Scientist: The target is a DUF2188 domain-containing protein from Actinomycetes: MMDRTVLHVVPRSGHWHVEKDEVGVATSDTKEKAVELAREAAGRSKPSQVVVHGEDGQIQDEFTYQDDPFPPRG
The starting antibody Fv is: VH: QVQLVQSGAEVKKPGASVKVSCKAFGYTFTDYDMHWVRQAPGQGLEWVGWINPYSGKTNYAQKFQGRVTMTRDTSISTAYMELSRLRSDDTAVYYCARDTLSYLSYKIWGQGTMVTVSS VL: DIQMTQSPSSVSASVGDRVTIACRASESVKRYLNWYQQRPGKAPQLLIYAASNLHSGVPSRFSGSGSGTDFTLTINSLQPEDFATYYCQQVLKYPRTFGGGTKLEIK

Here is the predicted structure of the unmutated complex.
């Protein structure tokens, strides 16, 4: 399997953080906005994954983004 | 420079309590969960629990529920773990470890605090 | 709780050898698996996260592989500083659990 970019959405200090490769890349006041930002970044960096963490420290959701194996005819 | 510095070794009798401190340097203390992991002499690693330093919320492994209390003082960037009703099998090195932003690994560990419980 | 089983519990090897350490989870942990190295008298240090990613500063002779329930840490061309104890850890679910450790000793 090819290496996959992974972005994490984590709740910390009253905010939601997006982390890529152990580096914080965005912060939002809401989970929904942070997830949106992470999914946009993941879509630009396929193959990729977004992992959403809950406030209890559990992993709640995973979104996988893969390249089309049959690219369009140009 | 990011580091965690723990309080010194403790010798306790059975039935007593111990409180270990973990002072954080070089990062925003309230941004990362602090985990506690122990290791009995010659044994493996055992997760004790975590504290969210921002909210004060805690999560403990079930075997320690009712005997462990994790607290923090954000004004001095310090986390604490208190273990009560000590038994000889609580003899261990107790580590604090900072979780990553992603809750996926412990990159930063304290130096460990030896707690010896003996009669 | 997810049980993590490491094998072997100890291994003797010489400088320059290739060593493989196994870790098995009682249920799938996907790729949420870390490896730590612990030298005597020291705190553990992160080697590998997410099954196969080397932590910053870790020599390329270390590698991790696997997903689901079966994972492997490999050390190529063993060096004197690699004689230590190695632990796997699953981080998919709480309580986060460690394998029992594998002690790597000089032959």
How does it sit?

Colleague: All structures and binding verdicts here are predictions from modelled interfaces, not measurements. Numbering is sequential along the heavy (HC) and light (LC) chains. HC CDR3 lies against target strand residues His8, Val10, Glu19, His53 and Ile59. HC CDR1 and CDR2 meet target Arg12 through Gly14, plus Asp56, while the LC reaches target Gly57, Ile59 and Glu62.

Scientist: What happens with HC D31K plus LC Y32F and L92H?

Colleague: Predicted affinity is lower, so the start remains the reference. HC Asp31 hydrogen-bonds to target Arg12 and Ser13, LC Tyr32 bonds to target Glu62, and LC Leu92 only grazes the surface. The candidate cannot be placed reliably, but lysine beside arginine and the missing tyrosine hydroxyl are plausible costs.

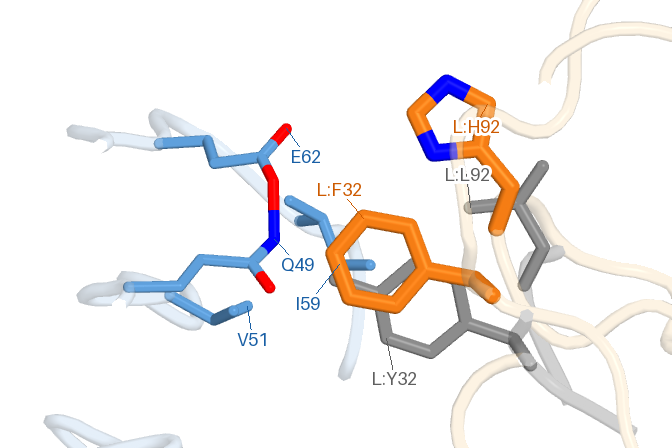
LC Y32F and L92H near target Ile59 and Glu62, with old side chains gray, new ones orange and target residues blue. In every panel, a dashed line is a polar contact in that particular model; a bond that most other predictions lack is treated as absent in the text.

Scientist: And HC S102Y with LC Y94S?

Colleague: This candidate is a poorer predicted binder. HC Ser102 rests on target His8 and bonds to Glu19, while LC Tyr94 covers target Gly57. The new pose is uncertain; tyrosine may be too bulky for the serine's site.

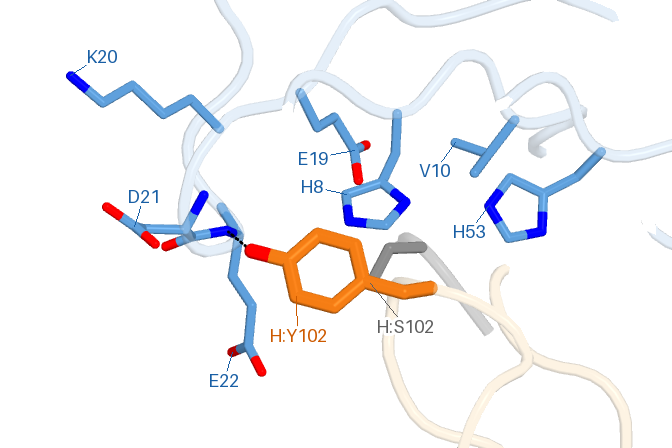
HC S102Y near target His8 and Glu19.

Scientist: What about LC K30N and Y94L?

Colleague: The modelled interaction gets stronger, making this the reference. LC Asn30 gives up a salt bridge to target Glu62, but LC Leu94 contacts target Gln58 as well as Gly57, and HC Tyr103 settles against target His8. Added packing may outweigh the lost charge pair, though neither replacement is isolated.

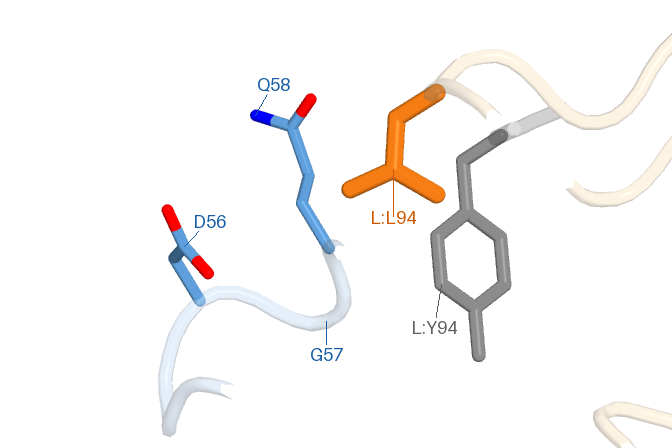
LC Y94L near target Gly57 and Gln58.

Scientist: How do HC D33N and L104R fare?

Colleague: Predicted affinity is higher, and both carry forward. HC Arg104 keeps leucine's contact with target Ile59, trading His53 packing for a hydrogen bond to the Gly57 backbone. HC Asn33 skims target Glu55, where removing a negative charge may help. HC Tyr103 gains a bond to target His8, although some LC packing disappears.

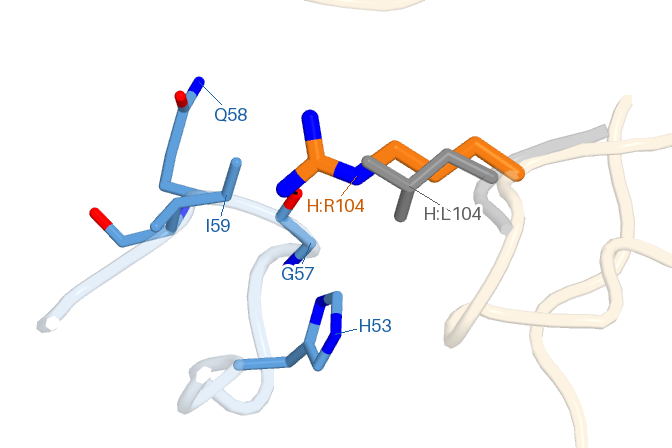
HC L104R near target His53, Gly57 and Ile59.

Scientist: And HC L101I with LC N30R and L94Y?

Colleague: Predicted affinity is about the same, so the reference stays. LC Arg30 forms a salt bridge with target Glu62, and LC Tyr94 bonds to the target Asp56 backbone. Losses may offset these gains: HC Ile101 drops target Val10, and HC Tyr103 loses its bond to target His8.

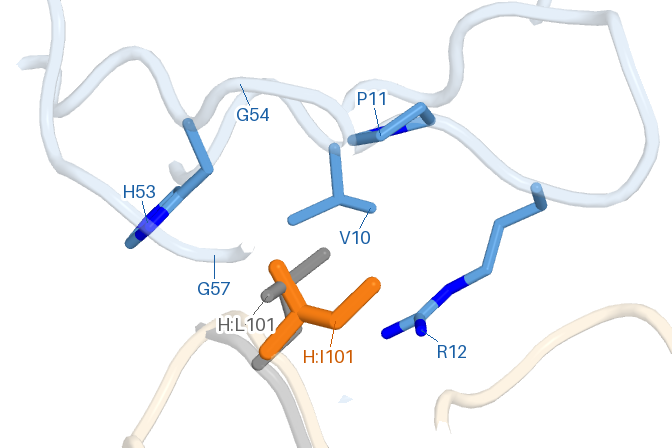
HC L101I near target Val10, Pro11 and His53.

Scientist: What comes of HC Y32F, L101R and Y103D?

Colleague: The candidate is less likely to bind, by the model. HC Phe32 and Arg101 preserve their predecessors' packing, and the arginine adds a bond to the target Pro11 backbone. HC Asp103 is the likeliest liability, exchanging tyrosine's contacts with target His8 and Glu22 for a negative charge beside that glutamate.

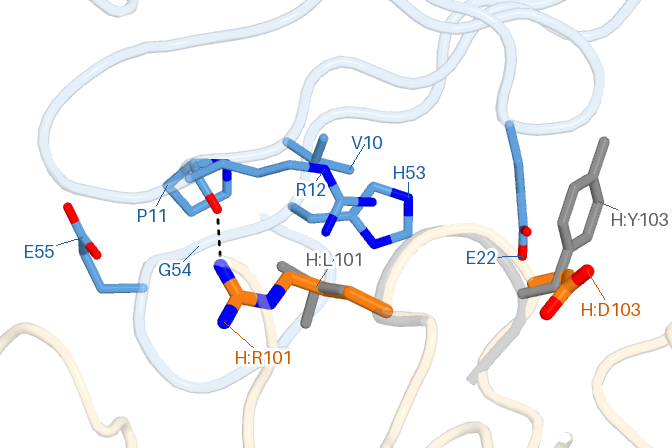
HC L101R and Y103D near target Pro11, Glu22 and His53.

Scientist: How about HC T28D and W50Y?

Colleague: Predicted affinity is much lower. HC position 28 still grazes target Ser13, and HC Tyr50 meets target Asp56 as tryptophan does. HC Thr100 loses its backbone bond to target Arg12, but the contacts hardly explain so large a drop.

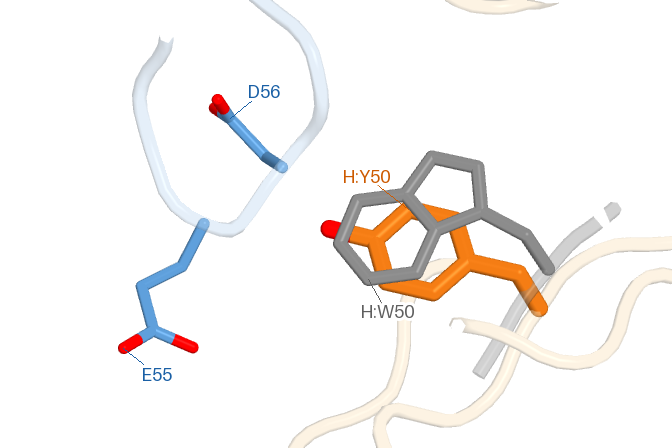
HC W50Y near target Glu55 and Asp56.

Scientist: And HC T30H and S102G with LC Y32L?

Colleague: The modelled interaction gets far weaker. In the reference, HC Thr30, HC Ser102 and LC Tyr32 hydrogen-bond to target Ser13, His8 and Glu62, respectively. Disturbing these separate anchors may be too much, but no dependable pose emerges to show which matters.

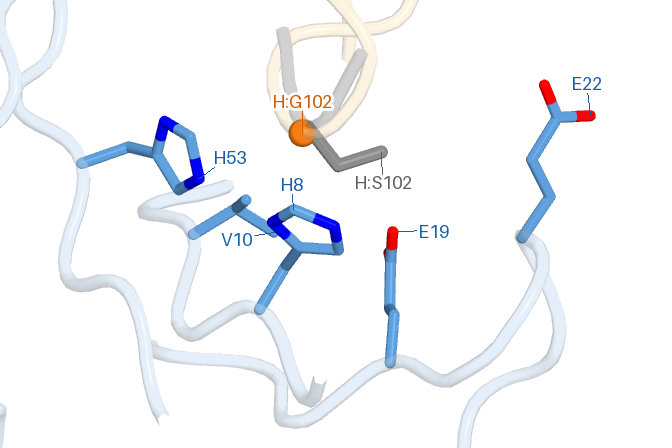
HC S102G near target His8 and Glu19.

Scientist: What do HC L101G and LC L94Y do?

Colleague: They give a poorer predicted binder. HC Leu101 nestles against target Val10, Pro11 and His53, a patch glycine scarcely reaches. LC Tyr94 bonds to the target Asp56 backbone, and HC Tyr103 switches its bond from target His8 to Asp21. The lost hydrophobic packing probably outweighs the additions.

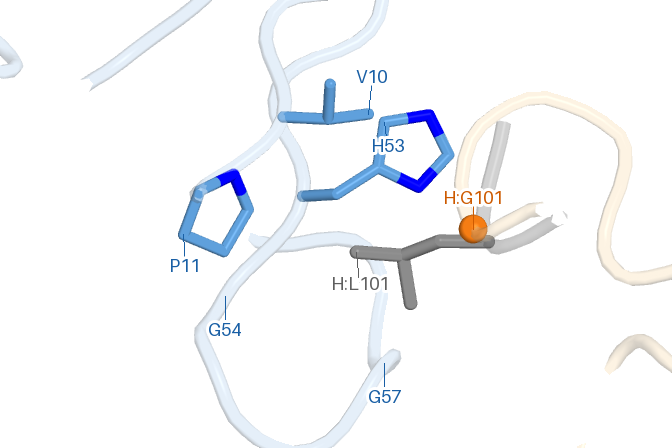
HC L101G near target Val10, Pro11 and His53.

Scientist: And HC P53A with R104F?

Colleague: The modelled interaction is essentially unchanged, leaving the reference in place. HC position 53 makes no lasting contact either way. HC Phe104 leans on target His53, while LC Arg96 takes over bonding to the target Gly57 backbone. That and new packing may compensate for several lost HC contacts with target Arg12.

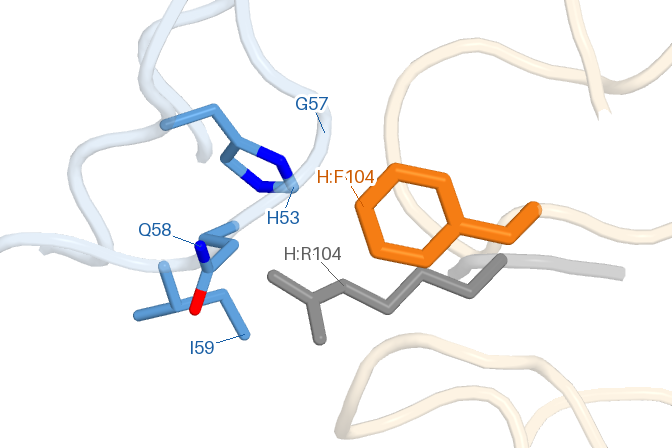
HC R104F near target His53, Gly57 and Ile59.

Scientist: What about HC T30H and Y54T?

Colleague: By the model, this candidate is far less likely to bind. HC His30 still bonds to target Ser13, but without threonine's backbone bond, and HC Thr54 loses the ring's packing against target Ser13 and Gly14. HC Asp31 and Thr100 also shed contacts nearby, suggesting a looser hold on this whole turn.

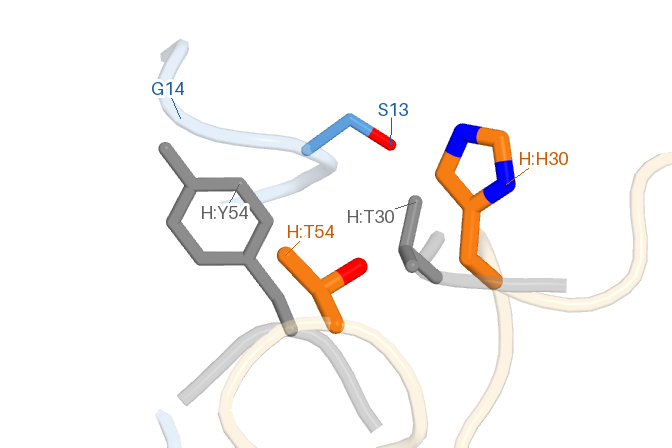
HC T30H and Y54T near target Ser13 and Gly14.

Scientist: How do HC T100N and R104K compare?

Colleague: Predicted affinity holds roughly level, and neither is kept. HC Asn100 hydrogen-bonds to target Glu22 instead of resting against it, and loses the backbone bond to target Arg12. HC Lys104 preserves arginine's contacts and adds a bond to target His53. It looks like an even exchange.

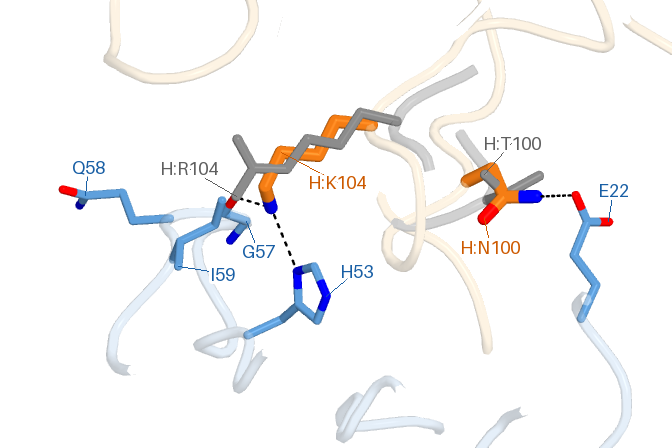
HC R104K and T100N near target Glu22, His53 and Gly57.

Scientist: And HC D31K with LC Y32D?

Colleague: This is a much poorer predicted binder. Its placement is unreliable, but both replacements could swap hydrogen bonds and packing for repulsion: HC Lys31 beside target Arg12, and LC Asp32 beside target Glu62.

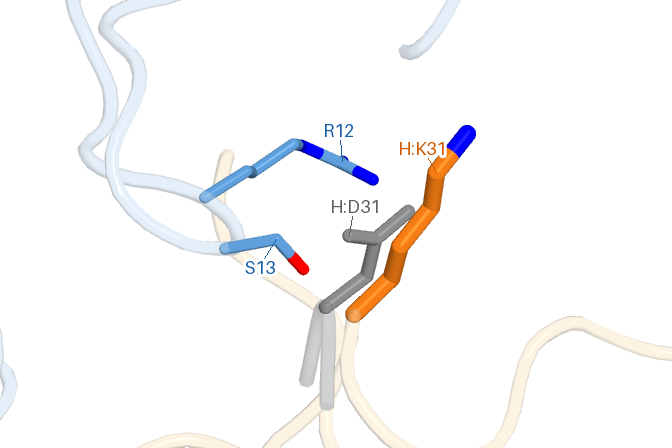
HC D31K near target Arg12 and Ser13.

Scientist: What happens with HC K57L, T100N and L101I?

Colleague: The modelled interaction gets stronger, and this becomes the reference. HC Leu57 contacts target Asp56, where lysine has no stable hold. HC Asn100 bonds to target Glu22, here retaining the backbone bond to Arg12. HC Ile101 keeps target Val10 and His53, loses Pro11 and adds a backbone bond to His53. The latter two replacements also occur in neutral candidates, so K57L or the combination may be responsible.

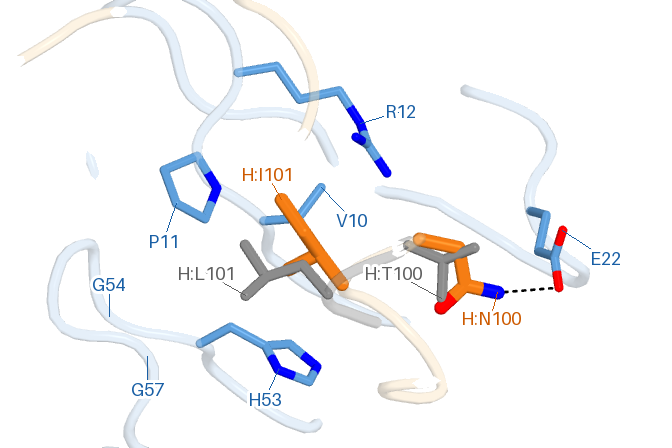
HC L101I and T100N near target Val10, Arg12, Glu22 and His53.

Scientist: And HC D31E with I101G?

Colleague: Predicted affinity is far lower. HC Glu31 keeps its backbone bonds but loses aspartate's side-chain bond to target Ser13. HC Gly101 only brushes target Val10 and His53. Both candidates with glycine here decline, suggesting this patch needs filling.

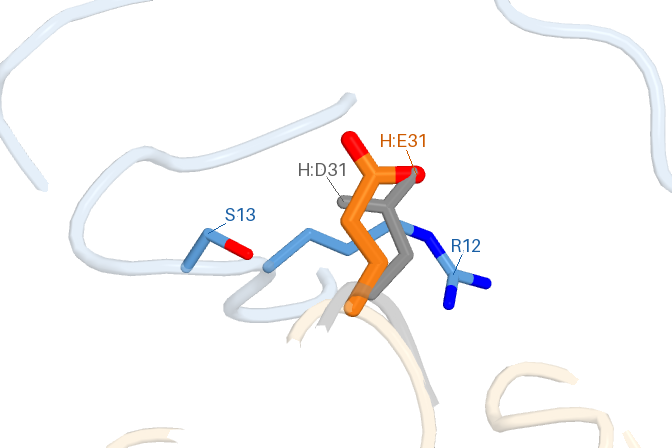
HC D31E near target Arg12 and Ser13.

Scientist: Which design is best overall?

Colleague: The one carrying HC D33N, K57L, T100N, L101I and L104R with LC K30N and Y94L: VH: QVQLVQSGAEVKKPGASVKVSCKAFGYTFTDYNMHWVRQAPGQGLEWVGWINPYSGLTNYAQKFQGRVTMTRDTSISTAYMELSRLRSDDTAVYYCARDNISYRSYKIWGQGTMVTVSS VL: DIQMTQSPSSVSASVGDRVTIACRASESVNRYLNWYQQRPGKAPQLLIYAASNLHSGVPSRFSGSGSGTDFTLTINSLQPEDFATYYCQQVLKLPRTFGGGTKLEIK
Its predicted affinity is far higher than the start's, with moderate confidence in the interface.

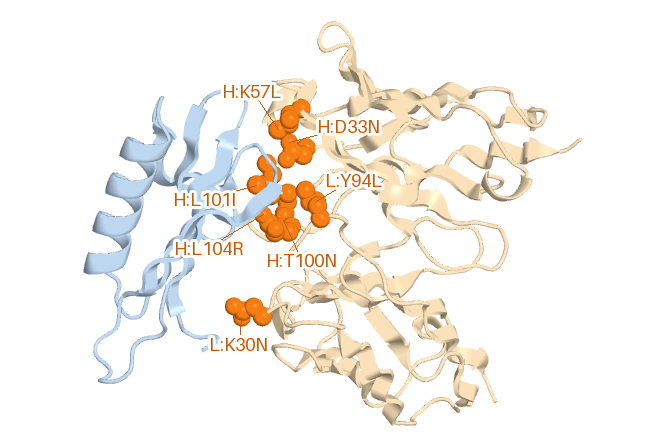
The final complex, with the target pale blue, the binder pale orange and replaced side chains as orange spheres.

Scientist: What does this target want from a binder?

Colleague: The predictions favor an HC CDR3 combining packing with hydrogen bonds: a branched hydrophobic residue at 101 against target Val10 and His53, small polar Ser102 by target His8 and Glu19, and aromatic Tyr103 over target His8. HC Asn100 and Lys107 suit acidic target Glu22. HC position 104 seems flexible, accommodating arginine, lysine or phenylalanine.

Around that center, they favor polar HC Thr30 and Asp31 with aromatic HC Tyr54 at the target's Arg12 to Gly14 turn, bulky HC Trp50 and Leu57 against target Asp56, and LC Tyr32 spanning target Ile59 and Glu62. They disfavor shrinking these packing residues, enlarging HC Ser102, or placing like charges beside target Arg12, Glu22 or Glu62. Because the replacements come in groups, each preference remains an inference.